# Fitting a nanobody to a gene transfer agent family protein

An arginine stands out on one face of a gene transfer agent family protein from Sphingomonadales, its long, charged side chain set among helices rich in leucine and alanine. That protein is our target, and the binder is a 120-residue nanobody. All structures and binding outcomes here are computed, and none has been measured.

Target sequence: MSGAVNSARGEAALELGGETLRLRPSFAALVAAEEEPGPLFELVDRAADGKLSLSDIAALFWHCLVDPPGGLTREALGEAIVEAGLAKLSPVLRGILKQILGGR

Starting nanobody: QVQLVESGGGLVQPGGSLRLSCAASGFNLVFPPTSWVRQAPGEGFEWVSSINLLDLIKDGDSAKGRFTTSRDDAKNTLYLQMSNLQPEDTGVYYCATERSSGGRTEYYSWGQGTQVTVSS

Backbone model:
């Protein structure tokens, strides 16, 4: 069992533009995320109601990045999300949100 | 645009089981909340169950204890596993995506439906 599949830290892989980005909803990442899109429970409520904005998704992914490629900007991440399409990213997004709700 | 295709309906005897499928294309089915809805002959629509992005499932009275909603991301498909079917469950079953606008929930994308007939 590889570390990514058996990750005790709840990491997820996000495939964007030929790169594999590593996401981890760590305590520090979640605290940072709350400063931007607002309280996490409100974010989860919006997700449950189908009301997440692109801004919400970009902020969540941004703050959960682990060791991102040098030079990656928030804007570049947002453009990559749009290019990849939200349908492809939904399972990764769901995984992160479920960890916020239930822990790891 | 989203396309939804229901399948898996058929004729079964009372007490029988069926698994309905709702295959989505063009958009991830689970991003907006999605519902199973049915219509008996000559009647209005009845909400059966719904599932959202977080896999939170809500069941209507008709589904409780007998029907199970699930999702297969790899196939972009939702399922409704129906057990202990009774003649009252006869109807056309649809999957429909929801949206909330102005505080109201509306169904804005529907499949063509699949017929379920429970008959002795």
């Amino acid at each position: 069992m590889s570390g990514a599949v058996n990750s005790a830290r709840g990491e997820a892989a996000l495939e964007l533009g030929g790169e594999t980005l590593r996401l981890r909803p760590s305590f520090a990442a979640l605290v940072a995320a709350e400063e931007e899109p607002g309280p996490l429970f409100e974010l989860v409520d919006r997700a449950a109601d189908g009301k997440l904005s692109l801004s919400d998704i970009a902020a969540l992914f941004w703050h959960c990045l682990v060791d991102p490629p040098g030079g990656l900007t928030r804007e570049a991440l947002g453009e990559a999300i749009v290019e990849a399409g939200l349908a492809k990213l939904s399972p990764v997004l769901r995984g992160i949100l479920k960890q916020i709700l239930g822990g790891r | 645009q989203v396309q939804l295709v229901e399948s898996g309906g058929g004729l079964v005897q009372p007490g029988g089981s069926l698994r309905l499928s709702c295959a989505a294309s063009g958009f991830n089915l689970v991003f907006p909340p999605t519902s199973w809805v049915r219509q008996a002959p000559g009647e209005g629509f009845e909400w059966v169950s719904s599932i959202n992005l977080l896999d939170l499932i809500k069941d209507g009275d008709s589904a409780k204890g007998r029907f199970t909603t699930s999702r297969d991301d790899a196939k972009n498909t939702l399922y409704l596993q129906m057990s202990n079917l009774q003649p009252e469950d006869t109807g056309v079953y649809y999957c429909a995506t929801e949206r909330s606008s102005g505080g109201r929930t509306e169904y804005y994308s529907w499949g063509q439906g699949t017929q379920v007939t429970v008959s002795s």

Numbering runs sequentially along each chain rather than following an antibody scheme. Every substitution is in the nanobody, made on the running best. That is initially the starting design, which the prediction cannot place reliably on the target.

## Round 1: L54I+D55N

L54I+D55N underperforms the start in silico. In CDR2, a leucine changes its branching and an aspartate loses its charge. Neither design settles into a dependable pose, so contacts cannot explain the difference.

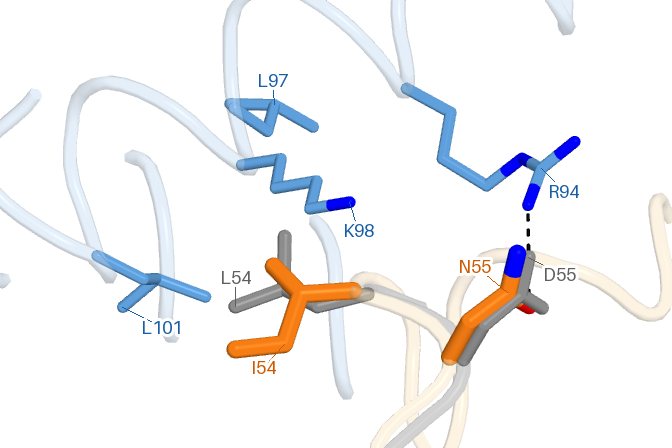
L54I+D55N near target R94, L97, K98 and L101, with the old binder laid onto the new pose; old side chains are gray, new ones orange and target residues blue. Here and below, any dashes link polar atoms that lie close in one sampled model; only those that persist from model to model count as bonds in the text.

## Round 2: V30I+D55E

V30I+D55E comes out behind in the prediction. Each side chain, one in CDR1 and one in CDR2, gains a carbon while keeping its character. Placement remains uncertain, and the start stays the running best.

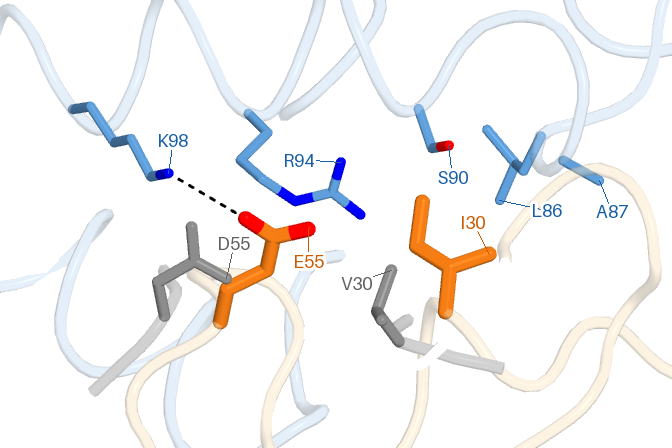
V30I+D55E with target L86, A87, S90, R94 and K98.

## Round 3: N28T+L54R

N28T+L54R is computed to be unfavorable. CDR1 position 28 stays polar while CDR2 gains a positive charge, and again there is no trustworthy pose to interpret.

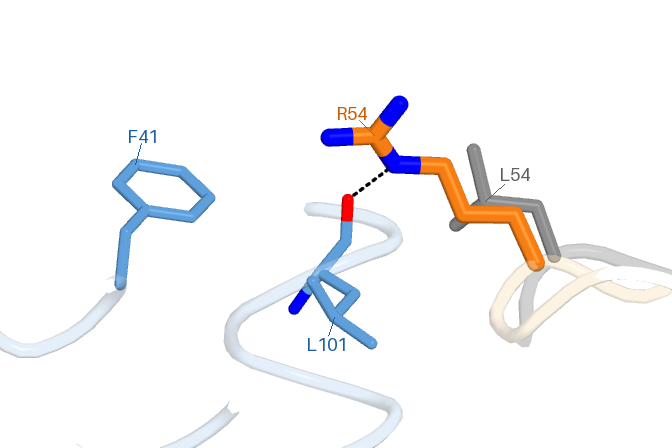
L54R with target F41 and L101, the old binder laid onto the new pose.

## Round 4: N28I+P32Q

N28I+P32Q outperforms the start in silico and becomes the running best. A credible pose now appears, with the new I28 resting against target L86 and A87, and Q32 just grazing target G50.

Isoleucine plausibly suits that nonpolar patch better than asparagine does. Removing a proline may also let CDR1 change shape, so the credit cannot be divided.

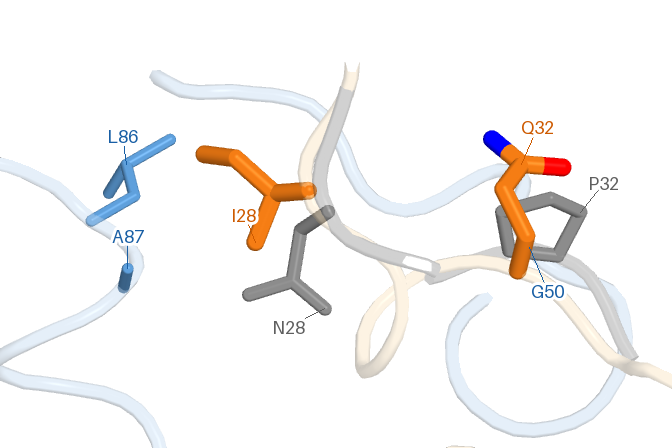
N28I+P32Q with target G50, L86 and A87, the old binder laid onto the new pose.

## Round 5: L54F+S100D

L54F+S100D falls far behind the running best in the prediction. Binder L54 had nestled against target A48 and L97, while CDR3's S100 brushed target K51. An aspartate near that lysine looks reasonable, yet the pose becomes unreliable. The phenylalanine ring may fit poorly where leucine sat.

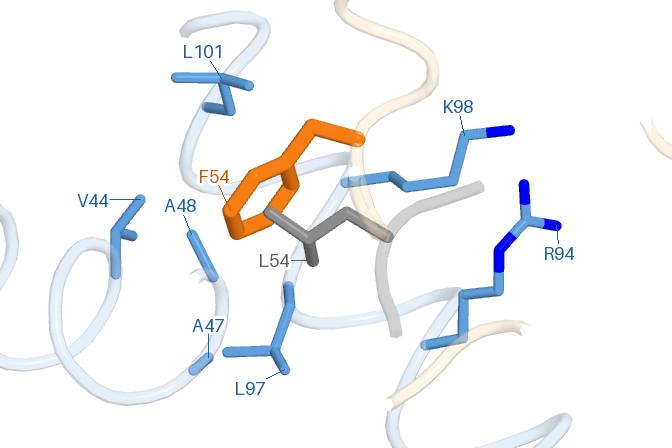
L54F with target V44, A47, A48, R94 and L97.

## Round 6: F31I+D55I

F31I+D55I is predicted to be severely damaging. Binder F31 had lain against target I57, L86, S90 and L93, and D55 had formed a salt bridge with the arginine, R94. Isoleucine supplies neither a broad ring nor a negative charge, and either loss could explain why no clear pose survives.

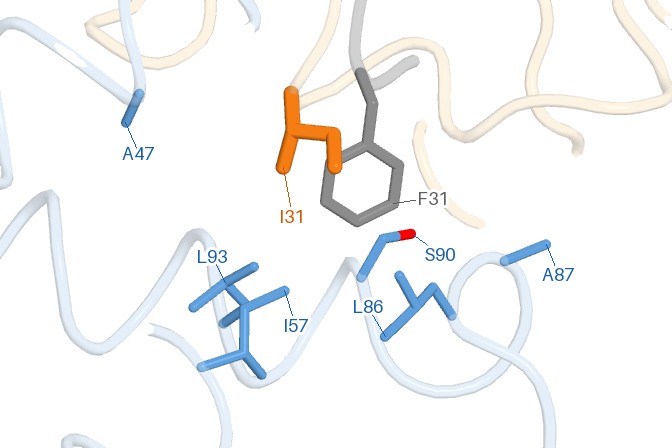
F31I with target I57, L86, S90 and L93.

## Round 7: Q32K+L54F

Q32K+L54F underperforms by a wide margin in silico, leaving the placement uncertain. Binder Q32 had only a glancing contact with target G50, whereas L54 sat against A48 and L97. A second setback involving L54F casts suspicion on the ring, though it has not been tested alone.

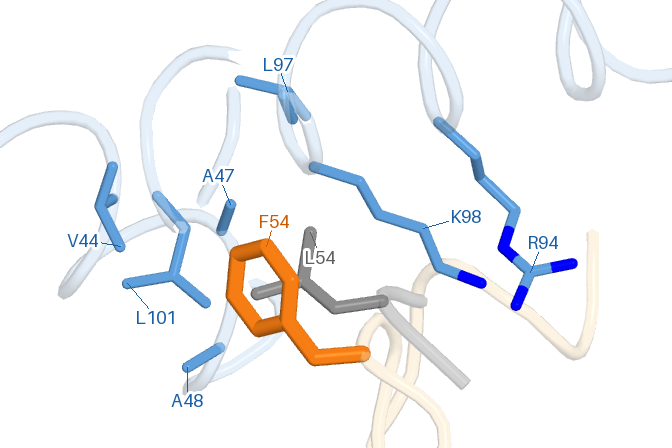
L54F with target A47, A48, R94, L97 and L101.

## Round 8: F31S+L54Y

F31S+L54Y is computed to be highly unfavorable, with no convincing pose. Serine is too small to cover the surface around target L86 and L93 as F31 did, and tyrosine brings another ring to the spot beside A48 and L97. Both changes may contribute.

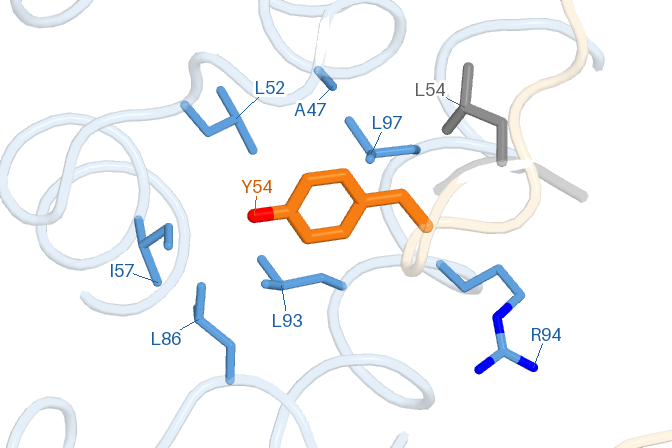
L54Y with target A47, L52, L93, R94 and L97.

## Round 9: L54V+D55P

L54V+D55P comes out far behind in the prediction and loses the defined pose. Valine has less reach than leucine toward target A48 and L97. Proline cannot replace the salt bridge to target R94, and it constrains the CDR2 backbone too. The pairing leaves the cause open.

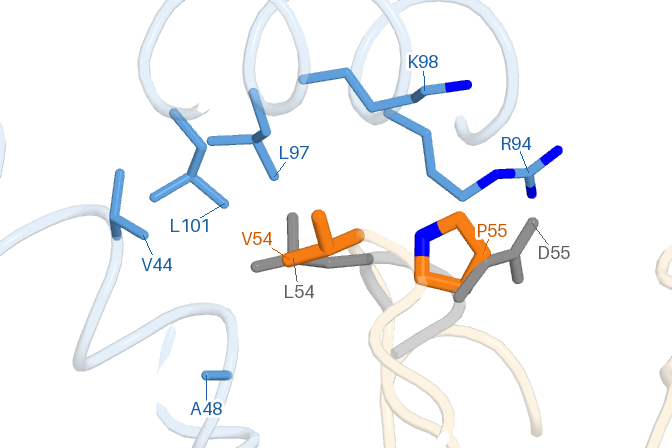
L54V+D55P with target A48, R94, L97 and K98.

## Round 10: V30T+N52I

V30T+N52I is predicted to do heavy damage. Binder V30 had leaned on target S90, and N52 on target A48, but the variant cannot be placed reliably. Those contacts offer little explanation, although asparagine can help hold a loop's shape in ways isoleucine cannot.

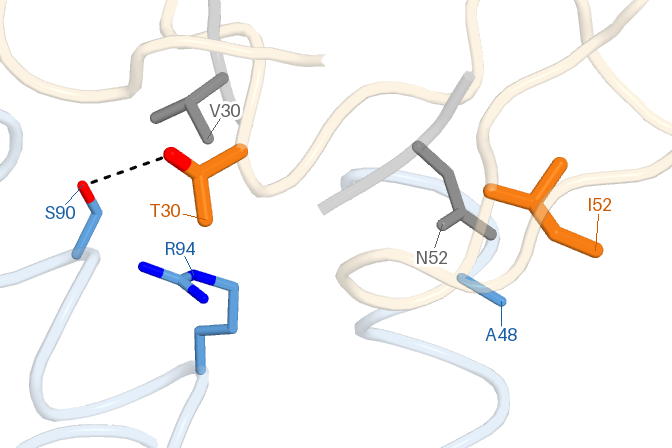
V30T+N52I with target A48, S90 and R94.

## Round 11: F31H

F31H underperforms sharply in silico, and this single substitution is enough to unsettle the pose. Histidine keeps a ring, but a smaller, more polar one. The surface formed by target I57, L86, S90 and L93 appears to prefer phenylalanine's larger hydrophobic face.

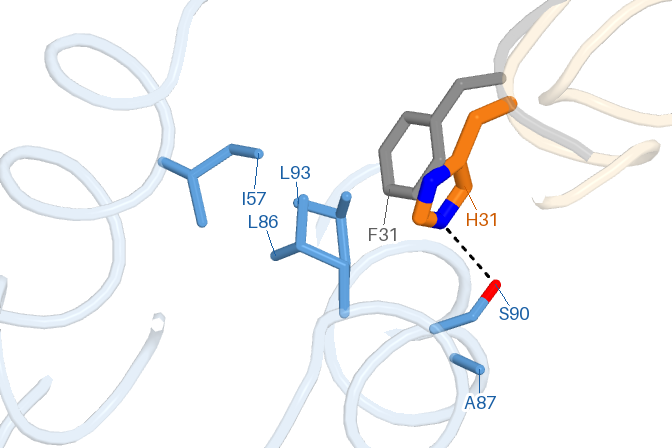
F31H with target I57, L86, S90 and L93.

## Round 12: P33Y

P33Y is computed to be strongly unfavorable. Binder P33 had fitted against target D49 and G50, where a helix gives way to a loop. With tyrosine, no dependable pose remains, perhaps because it is too bulky or because CDR1 needs proline's rigidity here.

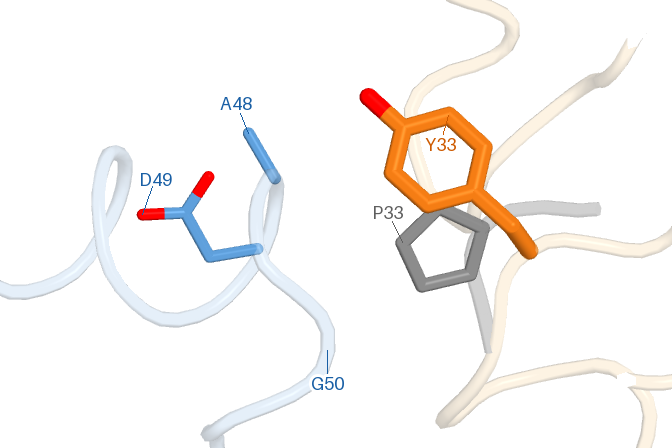
P33Y with target A48, D49 and G50.

## Round 13: F31Y

F31Y comes out ahead in the prediction and is carried forward. The ring keeps its contacts with target L86, S90 and L93, gives up I57, and gains a hydrogen bond to the backbone of L86.

Unlike histidine, tyrosine preserves the full six-membered ring while adding a polar tip. That combination probably explains the gain, which belongs to this substitution alone.

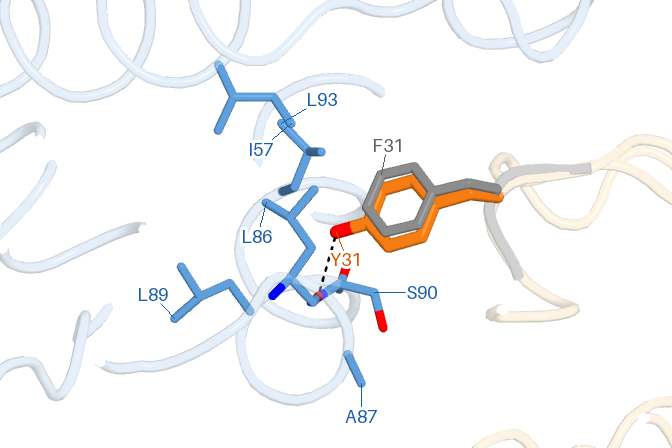
F31Y with target I57, L86, S90 and L93.

## Round 14: Y31F+G103S

Y31F+G103S underperforms the new running best in silico. Phenylalanine regains target I57 but loses the hydrogen bond to L86, while CDR3 position 103 has no lasting target contact in either form. Given round 13, the missing hydroxyl is the likely cause, so Y31 stays.

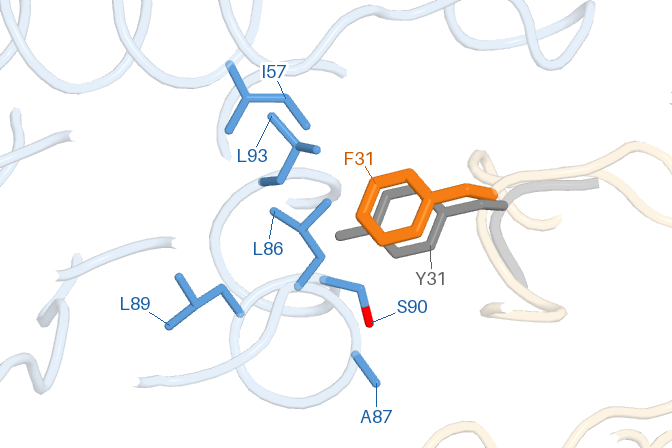
Y31F with target I57, L86, S90 and L93.

## Round 15: L53F+S100K

L53F+S100K is predicted to be advantageous, and both substitutions are kept. Binder L53 had contributed a backbone hydrogen bond to target R94. F53 retains it and also spreads against target A47, S90, L93, R94 and L97, while K100 only skims target D49 and K51.

The ring seems to fill space that leucine left open. That makes it the likelier contributor, though the two changes are not tested separately.

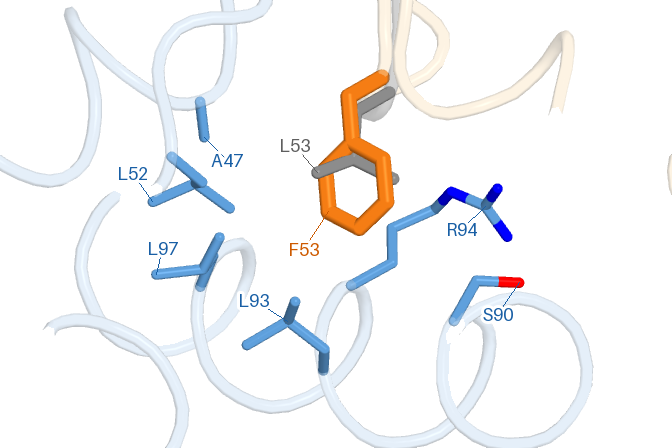
L53F with target A47, S90, L93, R94 and L97.

## Round 16: V30P+L56D

V30P+L56D outperforms the running best in silico and is adopted. Position 30 lightly touches target S90 and R94 both before and after, and CDR2 position 56 has no persistent target contact either way.

The differences appear elsewhere. Binder Y31 gains contact with target L52, binder L54 meets A48 again, and framework D73 forms a hydrogen bond to S90, while D55 loses a salt bridge to target K98. A subtle repositioning of the loops could be responsible, but neither substitution can be singled out.

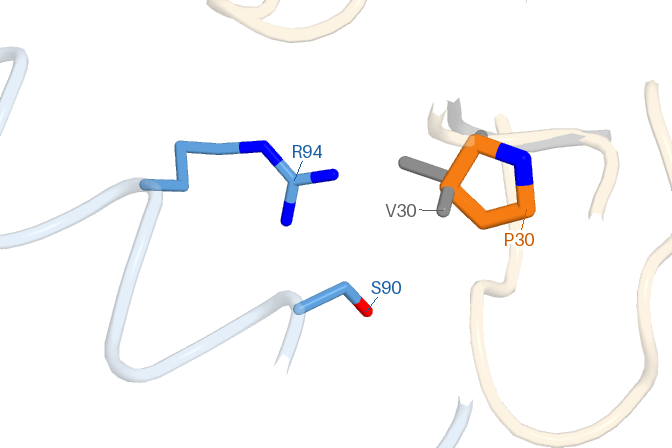
V30P with target S90 and R94.

## What this target wants

The best design overall carries N28I+V30P+F31Y+P32Q+L53F+L56D+S100K. It comes out far ahead of the start in the prediction, with moderate confidence in the modelled interface.

Final nanobody: QVQLVESGGGLVQPGGSLRLSCAASGFILPYQPTSWVRQAPGEGFEWVSSINFLDDIKDGDSAKGRFTTSRDDAKNTLYLQMSNLQPEDTGVYYCATERKSGGRTEYYSWGQGTQVTVSS

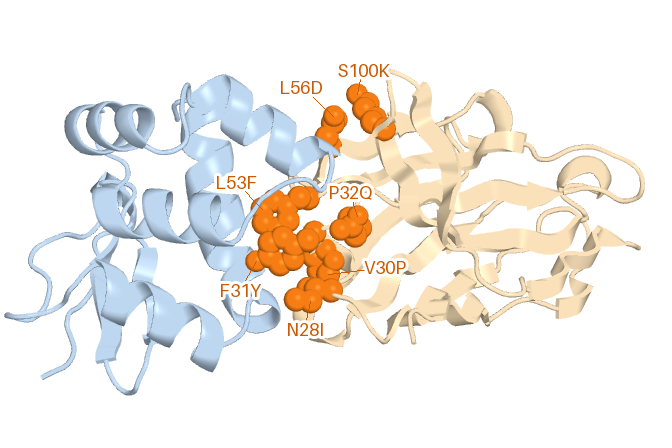
The whole final complex, with the target in pale blue, the binder in pale orange and side chains that differ from the start as orange spheres.

The predictions favor an interface carried by CDR1 and CDR2. The clearest preference is tyrosine at binder position 31, with its ring against target L52, L86, S90 and L93 and a hydrogen bond to the L86 backbone. Around it, they favor hydrophobic side chains: isoleucine at 28 for target L86 and A87, phenylalanine at 53 between A47 and the helix bearing R94, and leucine at 54 for A48 and L97. The evidence for these three comes from paired substitutions.

Target R94 appears to want acidic partners. Binder D55 and framework D73 both form salt bridges with it in the model, although framework R71 brings a like charge close by. Compact P33 and N52 meet target D49 and A48, respectively.

The predictions argue against histidine at 31 and tyrosine at 33, each very unfavorable on its own. Less directly, they discourage giving up the ring at 31 or replacing N52, L54 or D55, since every variant that does so comes out behind.